Engineer: The target is a RING-type E3 ubiquitin transferase from Prunus, possibly just one domain of it: MEACIKIEVIVDDVAEDDEVQPAFVPASKSAIEKLERVRVETAGVCCSVCIAEIAVGSEGRGLPCSHIYHEACIVEWLEKSHFCPLCRFSLPA

The starting binder is a nanobody, numbered sequentially rather than by an antibody scheme: QVQLQESGGGLVQAGGSLRLSCAASGHPLWEYIIGWFRQAPGKEREFVGAISWLVGSTSYADSVKDRFTISRDNAKNTVYLEMNNLKPEDTAVYYCAAGYIARLILDEPKGYKYWGQGTQVTVSS

Predicted complex (target, then binder):
């Protein structure tokens, strides 16, 4: 079952659809290396970068805003933008 | 802003194959999901499949799973839809669309902000 194909992403404070995008700056290497390791213990936790479930029993990475991702996914994202993909929490650049 | 242009549509016999292209411009693509939708006459737009540009993961509607493949070429800023074992019910205008990861439900058109013009695929029996 493709658990994440119909994930609704609740976005309270993301910029309007047609607004100018901010300049993209990567997160610092230190900030990426310091991401919290989070063991996923319940089904249904999805990585919004790849839109796929993070397997129960496996280890994801959490941002200070508490959003959780696959390690490889969030590293690729943060190497381009220091903002959380979901809520735009700002990591050190 | 993102601009999208589909190409590669045409007439093909049932059982045949066709590859559609979706050329994208307007940086940056890496924060978008690129979705393929189709619309047959008298029907609503139907989700076909999508690819996460950044990591290349794909998802497909059940009706096309195992017959259609989505891929991307980062150097050409292009997403492809390879359609195999085509059936007359696959006849439709095919659209590519781009939506922000945080703003969409994968299989719903409303979350996709940018759309191409569409390319006609006709499968003869």
């Amino acid at each position: 079952m493709e658990a994440c194909i119909k994930i609704e992403v609740i976005v309270d404070d993301v910029a309007e659809d047609d607004e100018v995008q901010p300049a993209f700056v990567p997160a610092s290497k230190s900030a990426i290396e310091k991401l919290e390791r989070v063991r996923v213990e319940t089904a249904g936790v999805c990585c919004s970068v790849c839109i796929a479930e993070i397997a129960v029993g496996s280890e994801g990475r959490g941002l200070p805003c508490s959003h959780i991702y696959h390690e490889a996914c969030i590293v690729e994202w943060l190497e381009k933008s220091h903002f959380c993909p979901l809520c735009r929490f700002s990591l050190p650049a | 802003q993102v601009q999208l242009q589909e190409s590669g549509g045409g007439l093909v016999q049932a059982g045949g194959s066709l590859r559609l292209s979706c050329a994208a411009s307007g940086h940056p693509l890496w924060e978008y999901i690129i979705g393929w939708f189709r619309q047959a006459p008298g029907k609503e737009r139907e989700f076909v499949g999508a690819i996460s540009w950044l990591v290349g993961s794909t998802s497909y509607a059940d009706s096309v799973k195992d017959r259609f493949t989505i891929s991307r070429d980062n150097a050409k800023n292009t997403v492809y839809l390879e359609m195999n074992n085509l059936k007359p019910e696959d006849t439709a205008v095919y659209y590519c669309a781009a939506g922000y990861i945080a703003r969409l439900i994968l299989d719903e058109p409303k979350g996709y902000k940018y759309w191409g013009q569409g390319t006609q695929v006709t499968v003869s029996s």

Where does it sit?

Analyst: Its CDR1 and CDR2 cover the target's helical face around E76, W77 and K80 and the loop from S48 to I51. CDR3 reaches the target's N-terminal stretch and L86. Every structure and outcome here comes from prediction, not measurement. Each round mutates the parent, the best binder so far, so a mutation's contacts are always target residues.

Engineer: The first round is R103W in CDR3. The arginine hydrogen-bonds to the A15 backbone and rests on E16. Does this cost us binding?

Analyst: No, predicted binding holds, and the parent stays. Tryptophan only grazes V11, D17 and R88, so the arginine's original contacts seem dispensable.

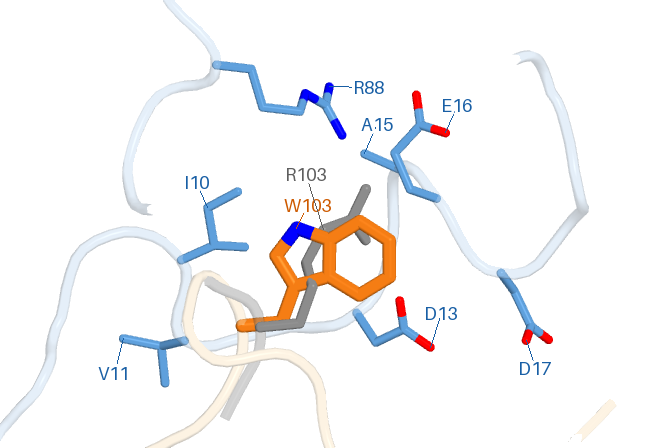
R103W near target V11, A15, E16, D17 and R88, with the old side chain gray, the new one orange and target residues blue. The close-ups each come from a single predicted structure, whose polar contacts are dashed; the discussion ignores those that don't recur across predictions.

Engineer: In CDR2, V55 nestles against V49, C50 and C73. Does V55L bind less or more avidly than the parent?

Analyst: Less avidly, by prediction, and the model cannot place it reliably. The niche may be too tight for a longer side chain.

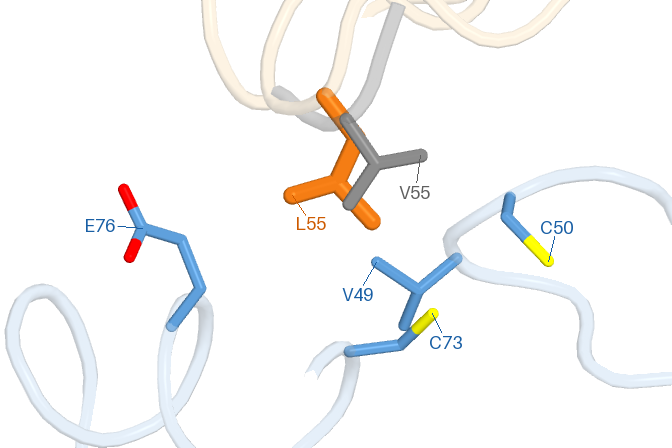
V55L beside target V49, C50, C73 and E76.

Engineer: W30 in CDR1 lies against F24, W77, K80 and S81. K113 in CDR3 bonds to the D17 backbone and touches D18. Does W30D with K113D disrupt association?

Analyst: Yes, modelled association suffers. D30 forms a salt bridge with K80 and binder E31 bonds to S81, but D113 has no lasting partner. Polar contacts may be poor compensation for a broad aromatic surface, though either mutation could be responsible.

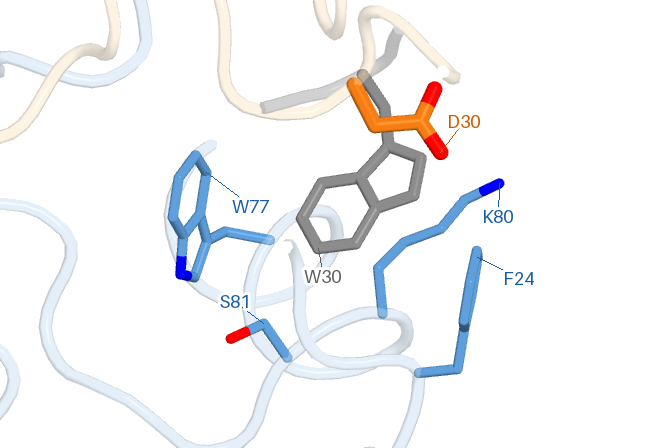
W30D with target F24, W77, K80 and S81.

Engineer: In CDR3, A102 touches L86 and D107 forms a salt bridge with K6. Does A102G with D107N tighten or loosen the complex?

Analyst: It tightens the modelled complex, and this becomes the parent. G102 skims V9, P85 and L86, while N107 meets I5. Binder V55 adds E76, and binder R103 now bonds to the L86 backbone, despite the nearby positive charge of target R88. Glycine may let the loop settle differently, but this round cannot separate the mutations.

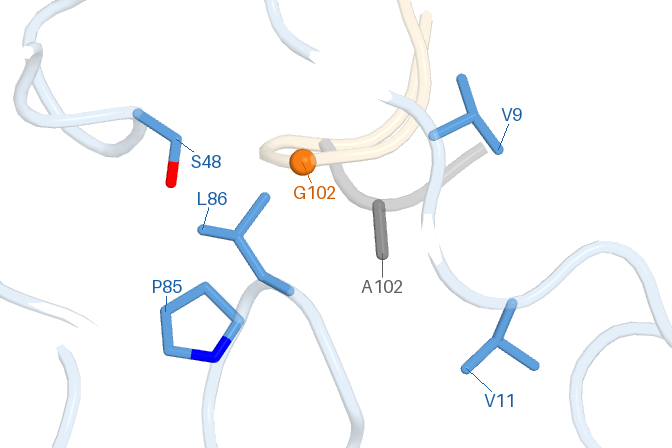
A102G among target V9, V11, S48, P85 and L86.

Engineer: K110 in CDR3 has no consistent target contact. Does K110E make a weaker binder?

Analyst: Not weaker, just equivalent in the prediction, so it is not kept. Glutamate finds no partner either, which probably explains the indifference to charge.

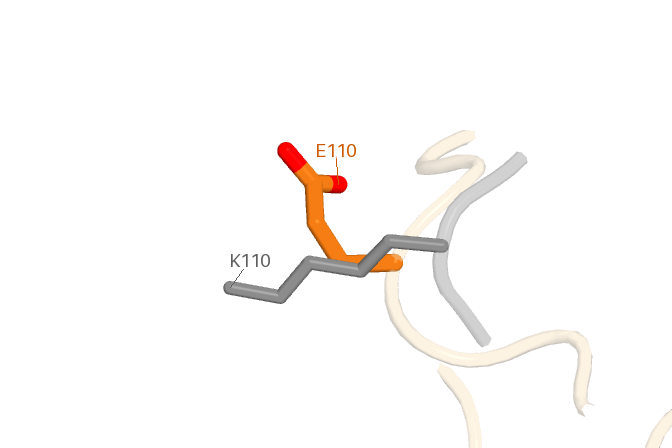
K110E, with no target residue close enough to draw.

Engineer: R103 has that bond to L86, and I105, also in CDR3, leans on K6. Would R103F with I105E make the binder better?

Analyst: Probably not; the prediction looks worse. F103 just brushes D12, and E105 shifts to V9. Phenylalanine cannot make the arginine's hydrogen bond, and glutamate may be unwelcome near the target's acidic E8.

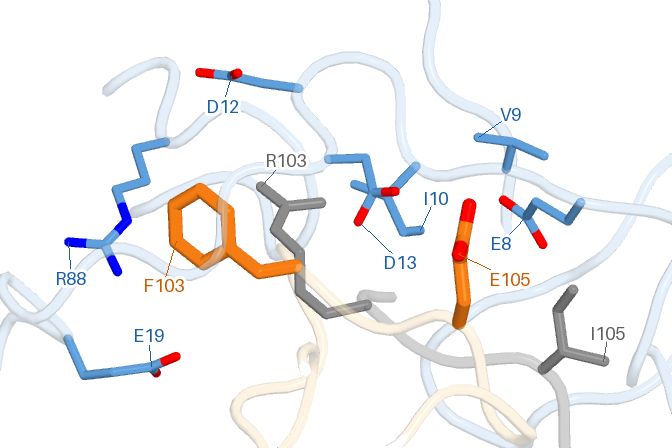
R103F and I105E near target E8, V9, D12 and R88.

Engineer: Now W30S, E31Q, G102A and I105P together. W30 spans its patch from F24 to S81, E31 touches W77, G102 skims V9, P85 and L86, and I105 meets K6. Is there a cost?

Analyst: Yes, predicted binding drops. S30 retains only K80, Q31 stays on W77, A102 grazes I7 and L86, and P105 touches K6 and I7. Binder R103 loses its L86 bond. Removing the tryptophan is a plausible cause, but no mutation is isolated.

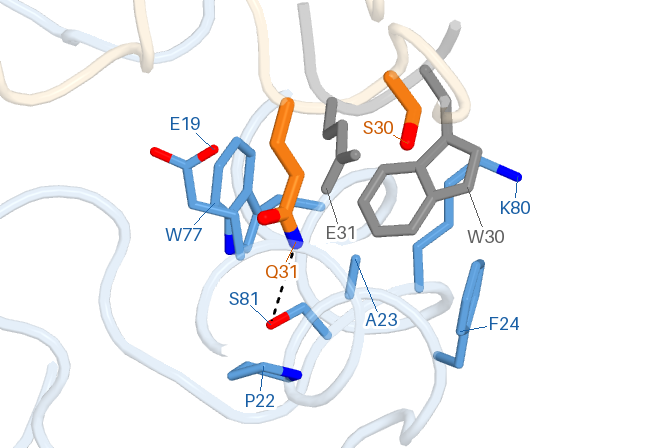
E31Q and W30S with target F24, W77, K80 and S81.

Engineer: L106 in CDR3 sits against I5 and I51. Does L106V bind less or more avidly?

Analyst: More avidly in the model, and it becomes the parent. Valine keeps I51 but gives up I5, so the contacts don't explain the gain. Perhaps a compact, branched side chain fits the loop more easily.

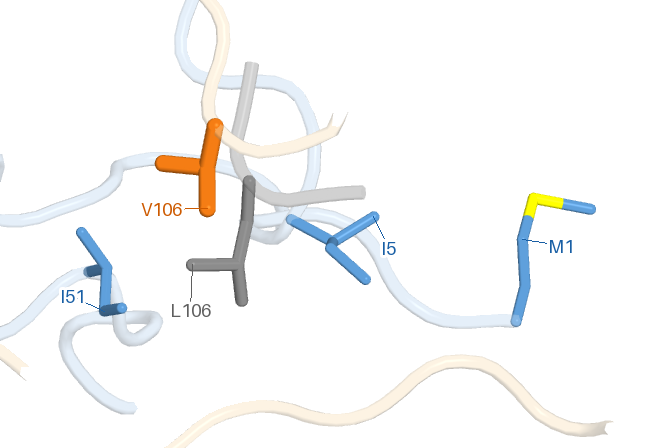
L106V beside target M1, I5 and I51.

Engineer: G102 lies lightly against V9, S48, P85 and L86. Does G102A alone disrupt association?

Analyst: Yes, predicted association weakens. Alanine touches only L86, and binder R103 loses its bond to that residue's backbone. Even a methyl group seems to disturb the loop, suggesting that glycine contributed to the earlier paired gain.

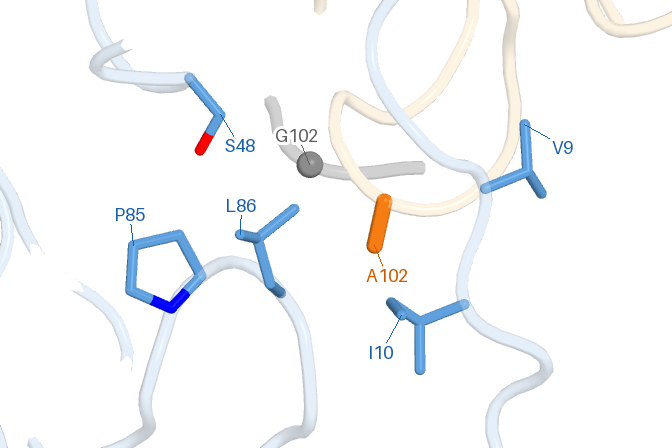
G102A among target V9, S48, P85 and L86.

Engineer: E31 touches F24 and W77, and L54 in CDR2 lies across E76, W77 and K80. Does E31D with L54K tighten or loosen the complex?

Analyst: It loosens the modelled complex greatly, leaving no dependable placement. Lysine would put a positive charge near target K80 where a hydrophobic group was, although the shorter acid at 31 may contribute.

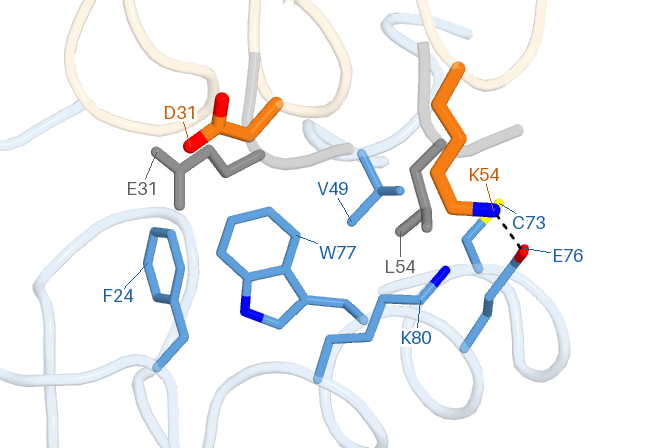
L54K and E31D with target F24, E76, W77 and K80.

Engineer: Does L54A by itself, trimming the leucine on E76, W77 and K80, make a weaker binder?

Analyst: Yes, a weaker one by prediction. Alanine reaches only W77, and binder V55 loses E76. Binder E31 gains a hydrogen bond to S81 and a salt bridge to R88, but these apparently cannot replace leucine's coverage of the helix.

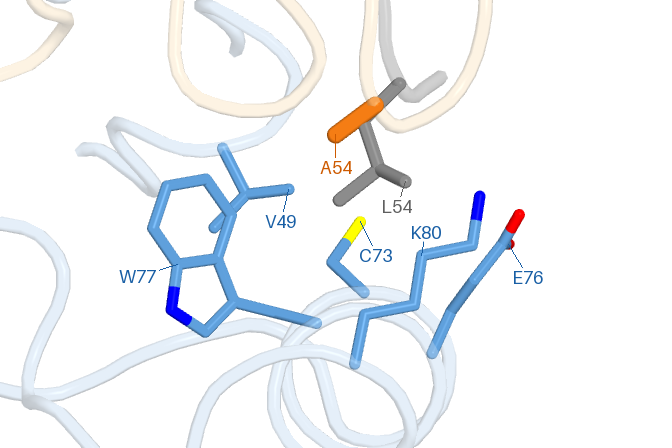
L54A with target E76, W77 and K80.

Engineer: In CDR3, I101 presses on V49 and W77, while L104 grazes I7 and V9. Would I101P with L104G be better?

Analyst: Probably not; it is predicted to be far worse. P101 merely brushes S48, P85 and L86, G104 grazes I7, and binder R103 loses its L86 bond. The pair removes hydrophobic bulk and probably reshapes the loop, with the blame unresolved.

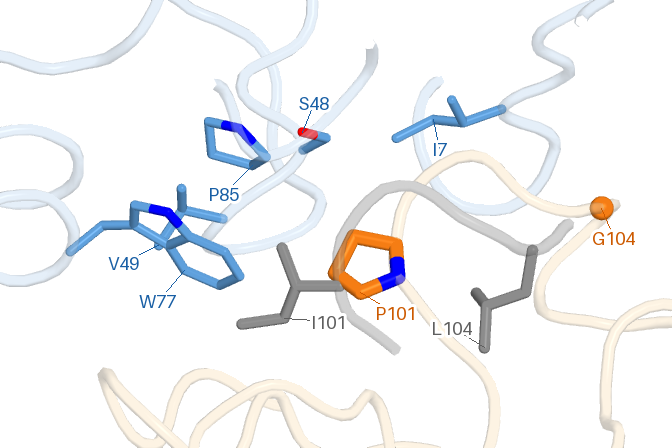
I101P and L104G near target I7, S48, V49, W77 and P85.

Engineer: V55 fits against V49, C50, C73 and E76, and I105 touches K6 and E8. Does V55N with I105F cost us binding?

Analyst: Yes, predicted binding falls sharply. F105 adds I7, but N55 hardly engages the valine's partners. A polar amide probably suits this largely nonpolar niche poorly, though phenylalanine may share the blame.

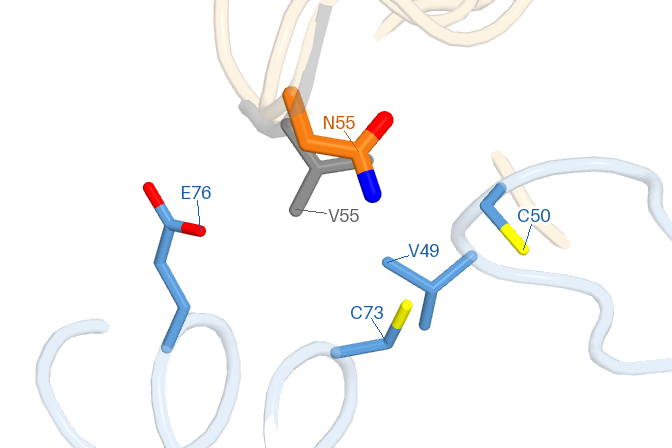
V55N beside target V49, C50, C73 and E76.

Engineer: L54 covers E76, W77 and K80. S57 in CDR2 touches C50 and bonds to its backbone. Does L54V with S57K bind less or more avidly?

Analyst: Less avidly, the model predicts. V54 keeps only E76, and K57 touches C50 without the bond. As with alanine, a shorter residue at 54 seems to leave the helix exposed, although lysine's effect is not separated.

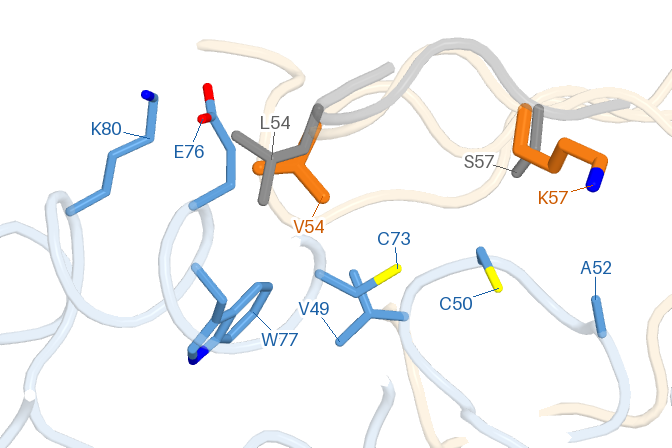
L54V and S57K with target C50, E76, W77 and K80.

Engineer: S59 in CDR2 grazes E2, I5 and I51, and G102 skims V9, S48, P85 and L86. Does S59R with G102S disrupt association?

Analyst: Yes, in the prediction. R59 bonds to the I51 backbone and touches A52, but S102 contacts only L86, and binder R103 again loses its bond there. This resembles G102A, so I suspect the added side chain at 102.

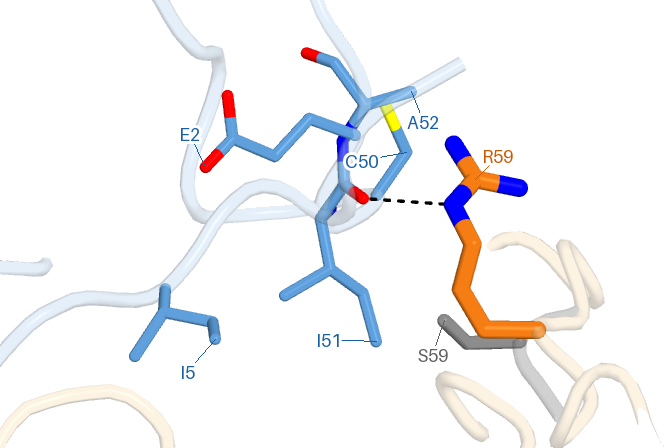
S59R near target E2, I5, I51 and A52.

Engineer: Does S57I, replacing the serine bonded to C50, tighten or loosen the complex?

Analyst: Neither; the modelled complex is about as stable, and the parent stays. Isoleucine rests on C50 without the hydrogen bond, so either that bond matters little or packing compensates.

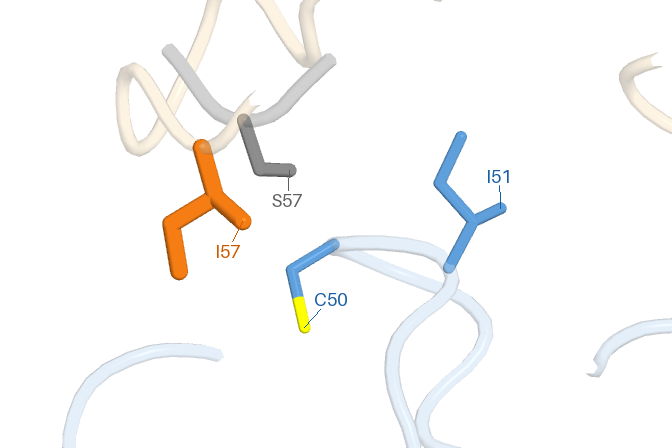
S57I beside target C50 and I51.

Engineer: P28 in CDR1 has no persistent contact in this parent. Does P28D make a weaker binder?

Analyst: Not weaker; it is predicted to be stronger, and becomes the parent. D28 meets F24, and binder K113 gains a salt bridge with D18. Aspartate is no natural partner for an aromatic ring, so a change in loop flexibility may be the reason.

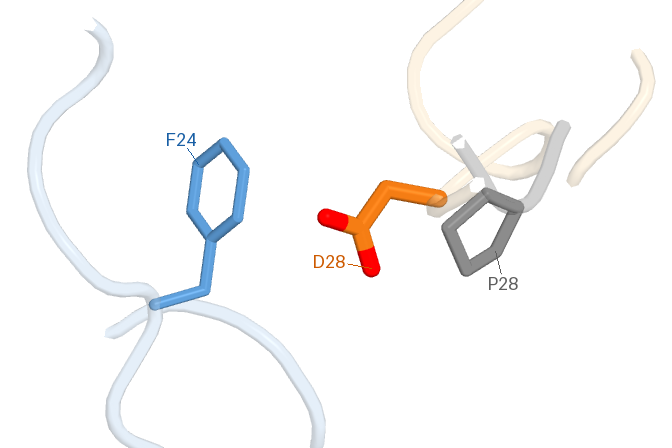
P28D beside target F24.

Engineer: E31 touches F24 and I105 touches K6, while E108 and K110 in CDR3 lack steady partners. Would E31P, I105R, E108R and K110E together be better?

Analyst: Probably, yes; predicted binding improves, and all four carry forward. P31 sits on W77. R105 runs along K6, I7 and E8, bonding to the K6 backbone and forming a salt bridge with E8. R108 and E110 remain unengaged, and binder D28 and K113 lose their recent contacts. Charge pairing at 105 is an appealing explanation, but it is not isolated.

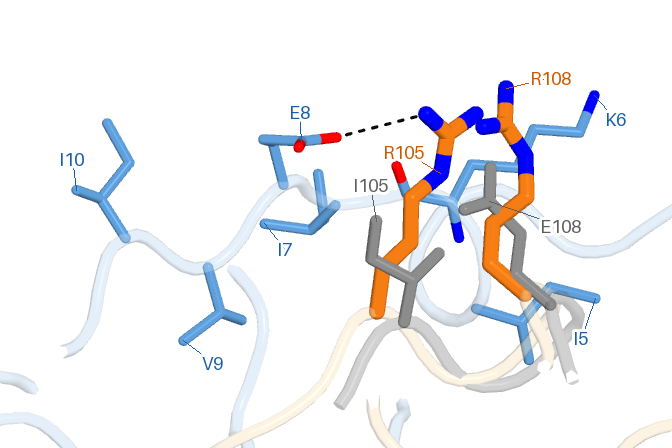
I105R and E108R near target K6, I7 and E8.

Engineer: Now W30L, L54P, T58I and G102F. W30 covers F24, W77, K80 and S81, and L54 covers E76, W77 and K80. T58 in CDR2 grazes E2, and G102 skims V9, S48, P85 and L86. Do they cost us binding?

Analyst: Yes, predicted binding falls steeply, and no trustworthy arrangement emerges. Reduced coverage of W77, a proline constraining CDR2 and a bulky ring at 102 could each contribute.

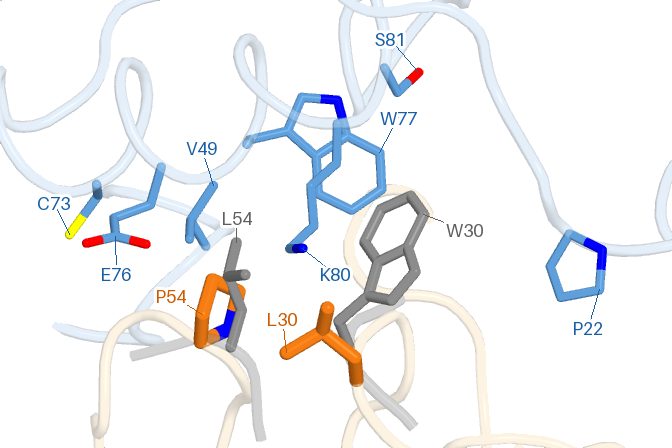
L54P and W30L laid onto the parent's pose, near target E76, W77, K80 and S81.

Engineer: Which design is best overall?

Analyst: The one carrying P28D, E31P, A102G, I105R, L106V, D107N, E108R and K110E: QVQLQESGGGLVQAGGSLRLSCAASGHDLWPYIIGWFRQAPGKEREFVGAISWLVGSTSYADSVKDRFTISRDNAKNTVYLEMNNLKPEDTAVYYCAAGYIGRLRVNRPEGYKYWGQGTQVTVSS

It is predicted to bind far better than the start, with a confidently modelled interface. Binder V106 and N107 both make backbone hydrogen bonds with target I5.

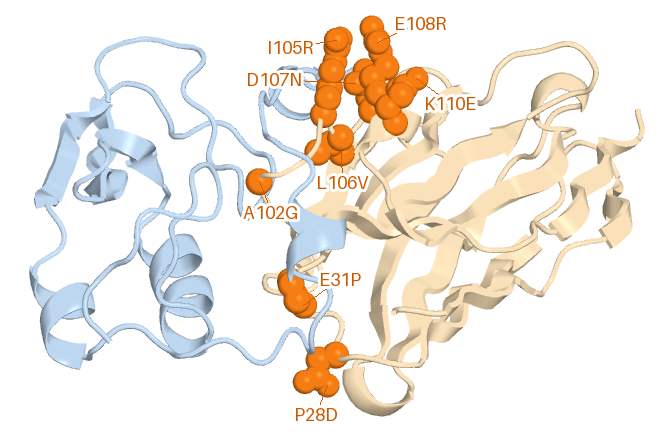
The final complex, with the target pale blue, the binder pale orange and side chains that differ from the start as orange spheres.

Engineer: So what does this target want from a binder?

Analyst: The predictions favor hydrophobic coverage around target W77, from binder W30, L54 and I101, with a small valine at 55 beside target V49, C50 and C73. The evidence is direct for 54 and 55, while 30 and 101 change only in combinations.

In CDR3 they favor glycine at 102, apparently helping R103 reach the target's L86 backbone, and valine at 106 against target I51. The best design also pairs R105 with target E8 and has aspartate at 28, whose benefit is not explained by a lasting contact. Binder positions 57 and 110 look more tolerant.

The models argue against shortening 54, enlarging 55, adding a side chain at 102, or trading the hydrophobic contacts around target W77 for polar ones, even when a new salt bridge appears.